Mutating a minibinder against a crustacean hexosyltransferase

The target is a hexosyltransferase from Crustacea, possibly a single domain of it: MEVRVLCWVMTQPKNHESKARHIKATWGRRCNILLFMSSVNDSSLPAIALPVGEGREHLWEKTREAFRYIYQRHFQDADWFFKADDDT

The starting minibinder is: QKFIFSFPKEMAEKFVGNFPDAKIIPDGNTYTVRLDGDDPMVITYDDDHTEILLGKKFLEIASKLN

Predicted starting complex, target first:
């Protein structure tokens, strides 16, 4: 049976058109579902606005909110879940 | 992106600390976190990055952390 992988990438608005786009065009194509976690929405990626500000002081909160979003919206959509940063 | 560099390790350490009932197996920059009978969670970090691979059981647990 096929194993489905959801990947989510932590990013920020200034990196949407550079680093996030690069991931989408390269290794992100290997994910069954690819999401970007940001502070603003961008439907073209797609990027999900989490209720957390940008900055180093918010990284833990942002990661926690990403887990909640993925569990609530995508738990049934994949068998494995992979978190990466936008400069991977 | 300088402000990513020192936080990923601390975040990884804080994160694995939320699983006191799991067997935590450190190996270099990797933590393998196991519960009986479940797929493991694997966390890899360096100065710049944290990568996390987890299955459904660990995603459910992680979604409920305070």
């Amino acid at each position: 049976m096929e194993v489905r992988v959801l990947c989510w990438v932590m990013t920020q608005p200034k990196n949407h058109e550079s680093k996030a786009r690069h991931i989408k065009a390269t290794w992100g194509r290997r994910c069954n579902i690819l999401l970007f976690m940001s502070s603003v929405n961008d439907s073209s990626l797609p990027a999900i606005a989490l209720p957390v500000g940008e900055g180093r002081e918010h990284l833990w909160e942002k990661t926690r909110e990403a887990f909640r979003y993925i569990y609530q919206r995508h738990f049934q959509d994949a068998d494995w879940f992979f978190k990466a940063d936008d400069d991977t | 992106q300088k402000f990513i560099f020192s936080f990923p390790k601390e975040m990884a350490e804080k994160f694995v600390g939320n699983f006191p009932d799991a067997k935590i197996i450190p190996d270099g920059n990797t933590y393998t976190v196991r519960l009986d009978g479940d797929d493991p969670m694997v966390i890899t970090y360096d100065d710049d990055h944290t990568e996390i691979l987890l299955g459904k059981k660990f995603l459910e647990i992680a979604s409920k952390l305070n």

All structures and binding changes described here are computed predictions, and none has been checked by experiment.

Q: The first trial mutates binder lysine 64 to tryptophan and leucine 65 to glutamine. What does this do to the interaction?

A: It is predicted to loosen it greatly. Binder Lys64 only grazes target Tyr71, and Leu65 brushes target Trp60, Arg64 and Arg68. The variant cannot be placed reliably, and such light contacts do not explain the loss. The starting sequence remains the working design.

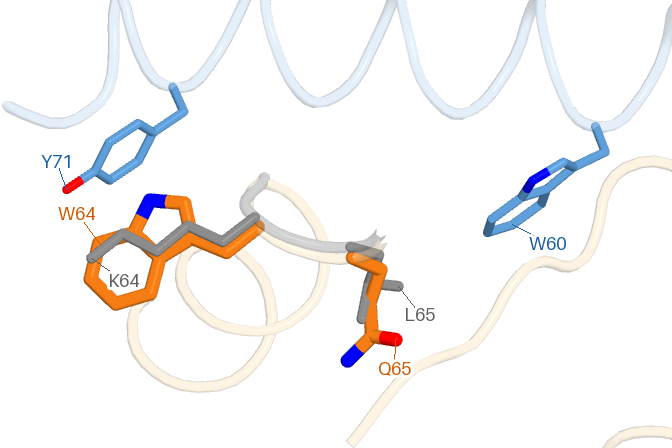
Lysine 64 to tryptophan and leucine 65 to glutamine, with old side chains in gray, new ones in orange, and target Trp60 and Tyr71 in blue. These views use one predicted model apiece and draw its polar contacts as dashes; the text goes by what most predictions agree on, which may be fewer bonds.

Q: Does mutating binder lysine 56 to arginine and leucine 65 to glutamine damage binding?

A: It does; predicted binding suffers. Arg56 adds hydrogen bonds to the backbone of target Phe75 and Ala78 but, like the lysine, holds a positive charge near target Arg4. Gln65 brushes only target Arg64. The added hydrogen bonds are not enough to make the pair worth keeping.

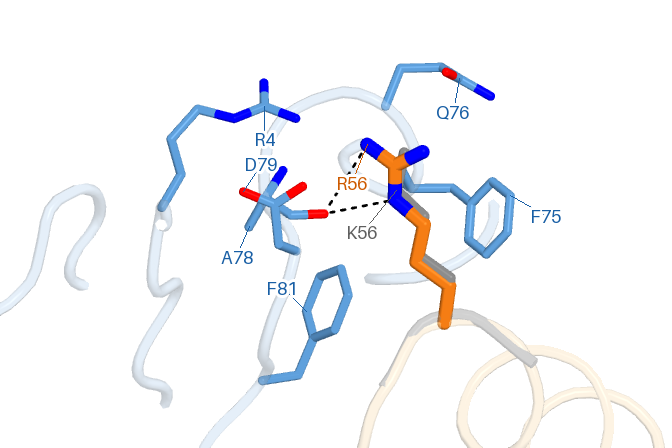
Lysine 56 to arginine, with target Arg4, Phe75 and Ala78.

Q: Would changing binder isoleucine 52 to leucine and leucine 65 to methionine improve the working design?

A: No, it is a predicted setback. Leu52 keeps the backbone hydrogen bond with target Lys83 and reaches target Phe67, while Met65 settles against target Trp60 and Phe67. However, binder Leu54 loses its packing against target Trp8 and Phe81, which may outweigh those gains.

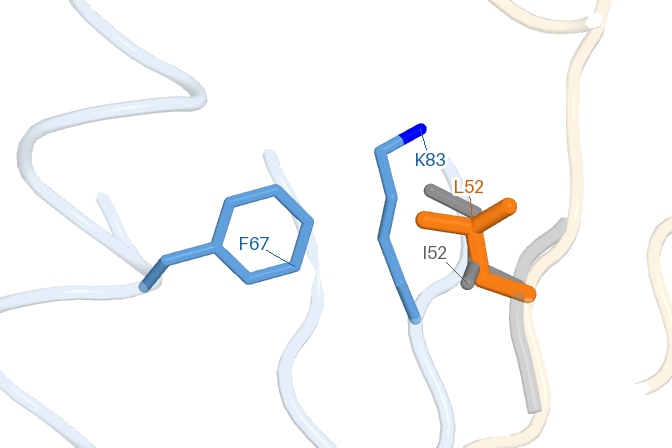
Isoleucine 52 to leucine, with target Phe67 and Lys83.

Q: Only variants that improve binding are worth making. Does binder histidine 49 to aspartate with glycine 55 to proline qualify?

A: It qualifies; predicted binding goes up, and both mutations enter the working design. Pro55, in the binder strand that pairs with the target, rests against target Trp80, which glycine hardly reaches. Asp49 loses the histidine's hydrogen bond to target Asp87 and puts a negative charge near target Asp85 and Asp87. Proline's packing and stiffer backbone seem the likelier benefit, though neither mutation is tested alone.

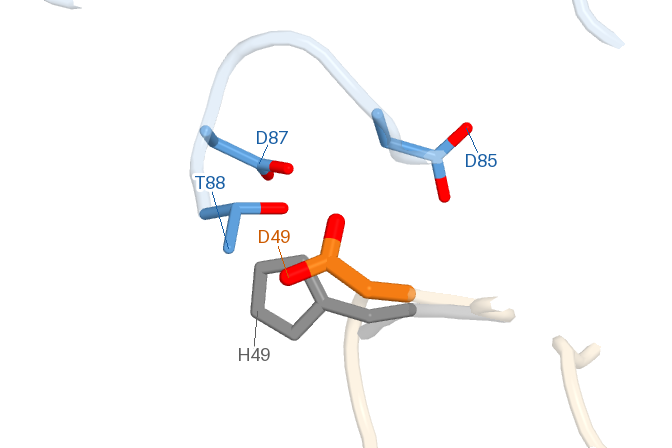
Histidine 49 to aspartate, with target Asp85, Asp87 and Thr88.

Q: What happens to the interaction on mutating binder phenylalanine 7 to leucine and leucine 59 to aspartate?

A: It loosens sharply in the prediction, leaving no dependable bound arrangement. Binder Phe7 only skims target Arg56, but binder Leu59, on the second helix, nestles among target Phe67, Ile70, Tyr71, Phe75 and Phe81. Burying a charge in that oily patch is probably costly.

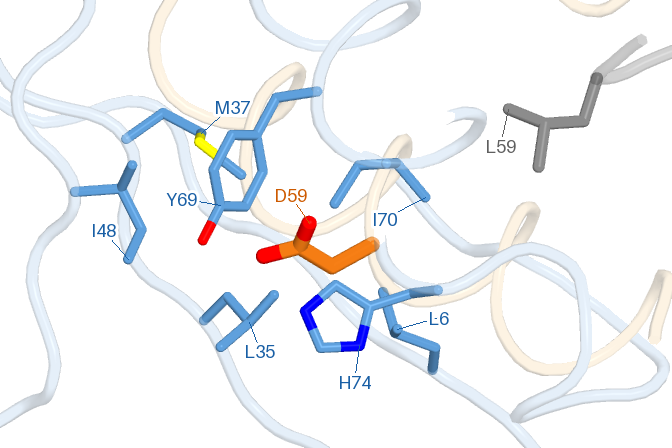
Leucine 59 to aspartate, overlaid on the earlier design's pose, with target Leu6, Tyr69, Ile70 and His74.

Q: Is binding harmed by changing binder serine 6 to asparagine and leucine 59 to tyrosine?

A: It is; computed binding suffers badly. Tyr59 keeps the leucine's partners, reaches target Trp8 and hydrogen bonds to the backbone of target Phe67. Yet binder Leu54 loses target Trp8, and Asn6 lacks the serine's backbone hydrogen bond to target Arg56. The larger ring may crowd its neighbors, although the loop mutation could also contribute.

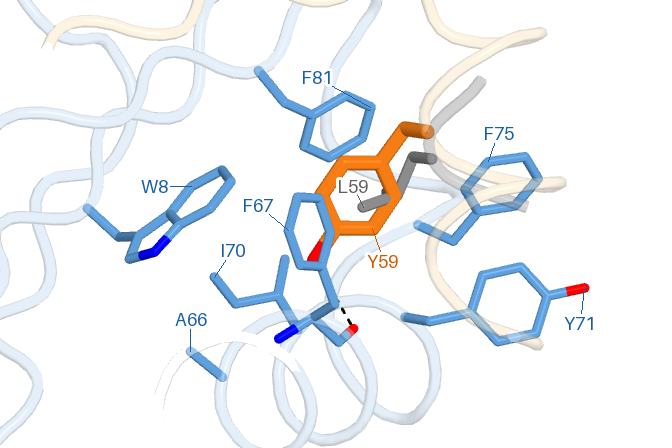
Leucine 59 to tyrosine, with target Trp8, Phe67, Tyr71 and Phe81.

Q: Would a variant with binder phenylalanine 7 to methionine and aspartate 48 to asparagine be a step forward?

A: No, a large setback is predicted. Neither new loop residue holds a steady contact. Asn48 removes a like charge near target Asp87, which ought to help, but binder Phe15 loses target Phe67 and binder Asp39 loses target Trp80. The cost may lie in these indirect shifts.

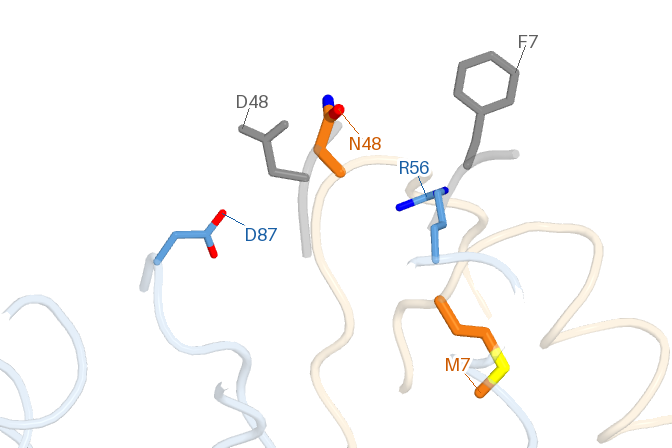
Phenylalanine 7 to methionine and aspartate 48 to asparagine, with target Arg56 and Asp87.

Q: If the budget covers only improvements, does binder proline 40 to leucine with alanine 62 to leucine make the cut?

A: It doesn't; predicted binding falls steeply, and the variant's position is uncertain. Binder Pro40 barely meets target Trp80, whereas Ala62 lies against target Phe67. Leucine may be too bulky for the alanine's place, and losing proline may slacken the loop.

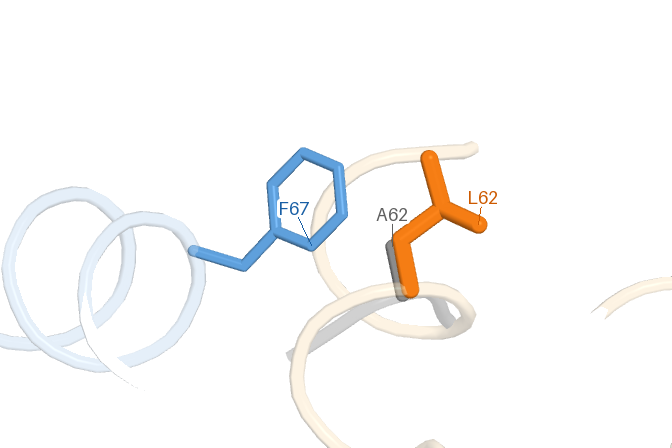
Alanine 62 to leucine, with target Phe67.

Q: How does the interaction respond to mutating binder phenylalanine 15 to leucine and leucine 54 to isoleucine?

A: It is predicted to become much looser. Ile54 retains the leucine's contacts with target Trp8, Phe67 and Phe81, backbone hydrogen bond included. Leu15, on the first helix, loses the phenylalanine's hold on target Trp60 and Phe67, suggesting that this position needs the reach and flat face of a ring.

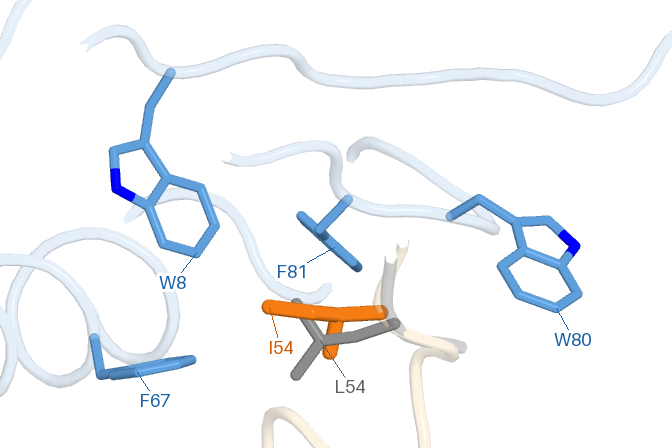
Leucine 54 to isoleucine, with target Trp8, Phe67 and Phe81.

Q: Does changing binder phenylalanine 15 to tyrosine and aspartate 48 to glutamate hurt binding?

A: It does; modeled binding suffers severely, and no trustworthy complex emerges. Glutamate preserves the negative charge that Asp48 holds near target Asp87. Tyrosine adds a hydroxyl to the ring that lies against target Trp60 and Phe67, where it may lack room or a polar partner.

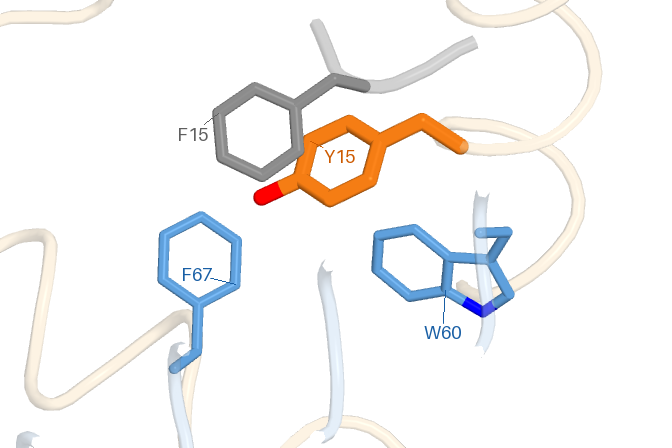
Phenylalanine 15 to tyrosine, with target Trp60 and Phe67.

Q: Would the working design gain from mutating its glutamate 51 to threonine and leucine 59 to tryptophan?

A: No, the prediction is a major setback, with no settled placement. Binder Glu51 lies along target Phe82 and Ala84, which the shorter threonine may not reach. Tryptophan may overfill the hydrophobic site around binder Leu59, in keeping with the earlier tyrosine trial.

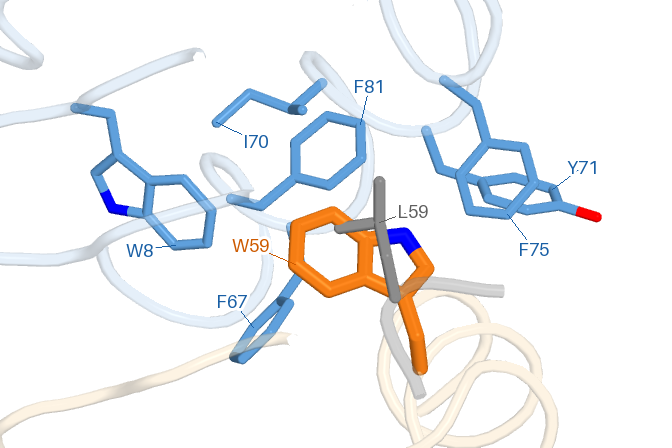
Leucine 59 to tryptophan, with target Phe67, Ile70, Tyr71, Phe75 and Phe81.

Q: With better binding as the requirement, does binder phenylalanine 7 to tryptophan with lysine 56 to phenylalanine qualify?

A: It doesn't; expected binding drops a long way, and the new contacts cannot be assigned. Binder Phe7 has only a glancing contact, while Lys56 lies against target Phe75 and Asp79 and hydrogen bonds to the Phe75 backbone. A phenylalanine side chain offers neither that bond nor a positive charge, which may account for part of the loss.

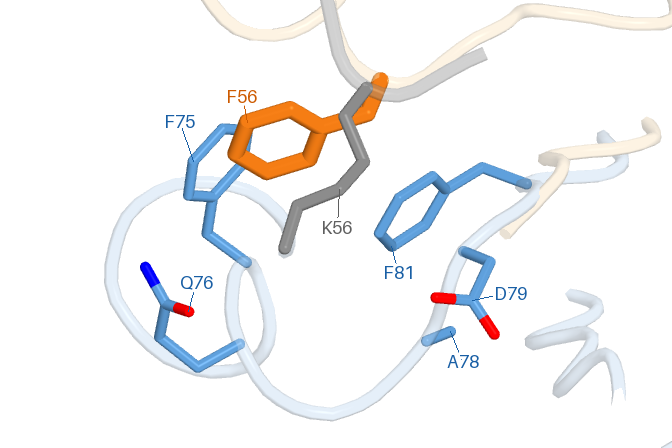
Lysine 56 to phenylalanine, overlaid on the earlier design's pose, with target Phe75, Asp79 and Phe81.

Q: What does mutating binder glutamate 60 to phenylalanine and serine 63 to tyrosine do to the interaction?

A: It is computed to weaken it greatly, with no clear binding position. Both original residues face target Tyr71 from the second helix, and Glu60 also meets target Phe75. Bulky rings here might prevent the helix from seating, even against an aromatic surface.

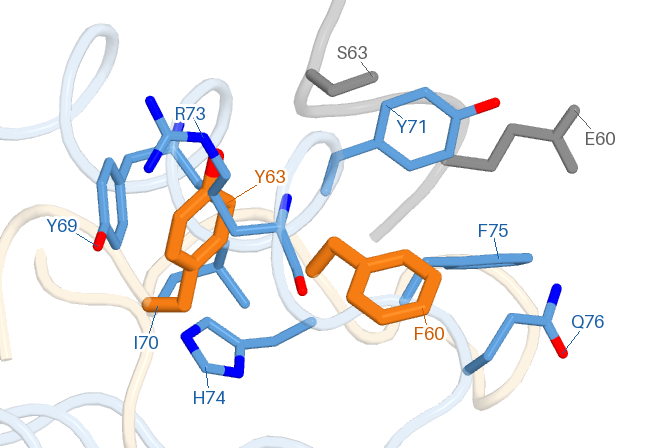
Glutamate 60 to phenylalanine and serine 63 to tyrosine, overlaid on the earlier design's pose, with target Tyr71, His74 and Phe75.

Q: Is binding damaged by changing binder glutamate 51 to phenylalanine and glutamate 60 to aspartate?

A: It is; predicted binding suffers heavily, and the complex is too uncertain to read. A rigid ring may fit poorly where Glu51 meets target Phe82 and Ala84. Asp60 keeps its charge but may be too short to lie against target Tyr71 and Phe75.

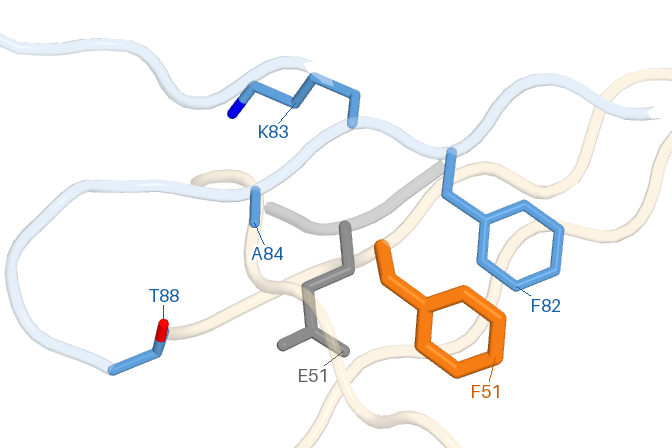
Glutamate 51 to phenylalanine, with target Phe82, Lys83 and Ala84.

Q: Would switching binder aspartate 48 to glutamate and leucine 53 to methionine improve on the working design?

A: No, it is a modeled step back. Glu48 still sits near the like charge of target Asp87, and Met53 covers target Trp80 and Phe82 as leucine does. These nearly unchanged contacts do not explain the decline.

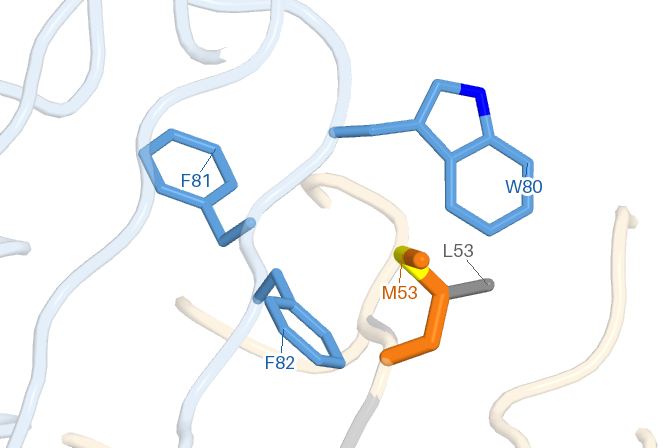
Leucine 53 to methionine, with target Trp80, Phe81 and Phe82.

Q: Does binder phenylalanine 7 to proline with leucine 54 to methionine earn a place in a budget reserved for improvements?

A: It does; predicted binding rises, and the working design takes both mutations. Pro7 gives up a faint contact with target Arg56. Met54 loses target Trp8 but keeps target Phe67 and Phe81 and the backbone hydrogen bond, while binder Lys56 now reaches target Phe81. Flexible methionine may fit more easily, or proline may steady its loop, but the contacts offer no clear cause.

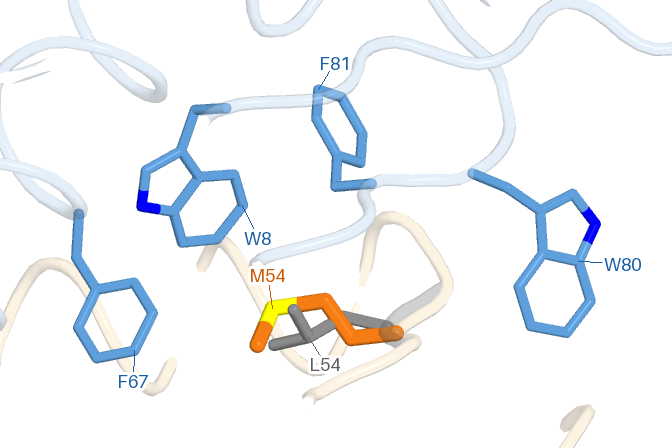
Leucine 54 to methionine, with target Trp8, Phe67 and Phe81.

Q: How does mutating binder phenylalanine 15 to glutamate and lysine 56 to serine affect the interaction?

A: It is predicted to loosen it drastically, with no reliable fit. Glutamate puts a charge in place of the ring that meets target Trp60 and Phe67. Serine is probably too short to span target Phe75, Asp79 and Phe81 as lysine does. Either could be responsible.

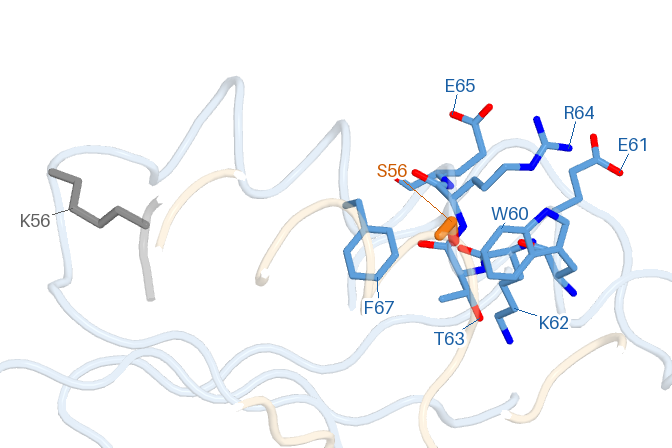
Lysine 56 to serine, overlaid on the earlier design's pose, with target Trp60, Arg64 and Phe67.

Q: Does changing binder asparagine 18 to tyrosine and proline 55 to tyrosine impair binding?

A: It does; computed binding is far weaker. Tyr18 finds no lasting partner where asparagine brushes target Trp60. Tyr55 still touches target Trp80, but binder Leu59 loses target Phe75. Proline's compact, rigid shape may matter beyond simply reaching the tryptophan.

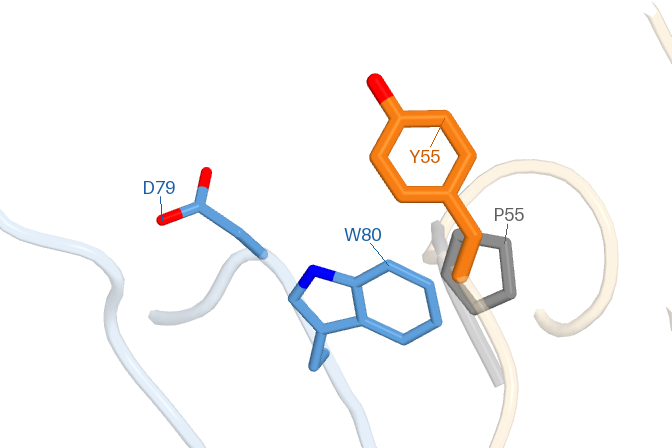
Proline 55 to tyrosine, with target Asp79 and Trp80.

Q: Would mutating binder aspartate 49 to isoleucine and leucine 53 to tyrosine give a better design?

A: No, a large setback is expected. Ile49 removes the like charge beside target Asp85 and Asp87, and its backbone bonds to target Lys83 as binder Thr50 loses that link. Tyr53 keeps target Phe82 but loses target Trp80. Disturbed packing along the strand may outweigh the relief from repulsion.

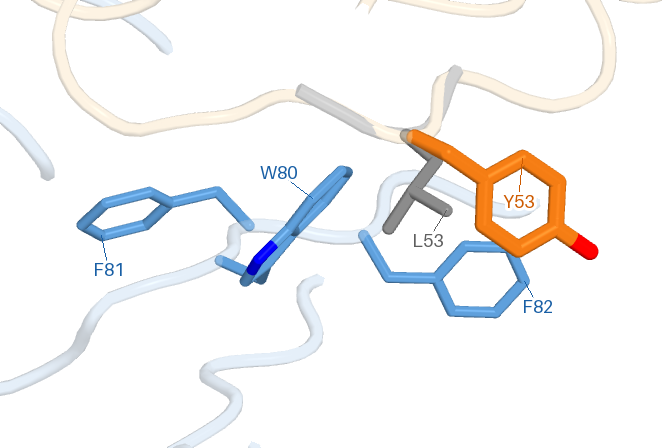
Leucine 53 to tyrosine, with target Trp80, Phe81 and Phe82.

The best design overall is predicted to bind far better than the start, with a confidently modeled interface. It carries phenylalanine 7 to proline, histidine 49 to aspartate, leucine 54 to methionine and glycine 55 to proline: QKFIFSPPKEMAEKFVGNFPDAKIIPDGNTYTVRLDGDDPMVITYDDDDTEILMPKKFLEIASKLN

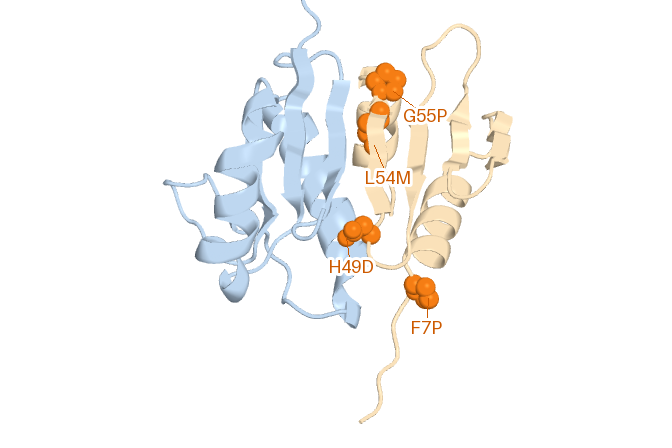
The final complex, with the target in pale blue, the binder in pale orange and side chains that differ from the start as orange spheres.

The predictions favor a binder that pairs a strand with the target and covers the neighboring aromatic surface with closely fitting side chains. The backbones of binder Thr50, Ile52 and Met54 hydrogen bond along target Asp85, Lys83 and Phe81. On that binder strand, the favored choices are glutamate at 51 and leucine at 53 against target Phe82, flexible hydrophobic methionine at 54 against target Phe67 and Phe81, and proline at 55 against target Trp80.

On the binder's helices, the predictions favor phenylalanine at 15 against target Trp60 and Phe67, a long lysine at 56 beside target Phe75 and Asp79, and leucine at 59 in the hydrophobic patch. They also favor keeping glutamate at 60 and small residues at 62 and 63, while loop position 7 can take proline without any steady target contact.

They disfavor charge at binder position 15 or 59, and added bulk at 53, 55, 59, 60, 62 or 63. Because every trial pairs two mutations, these preferences for single positions remain inferences.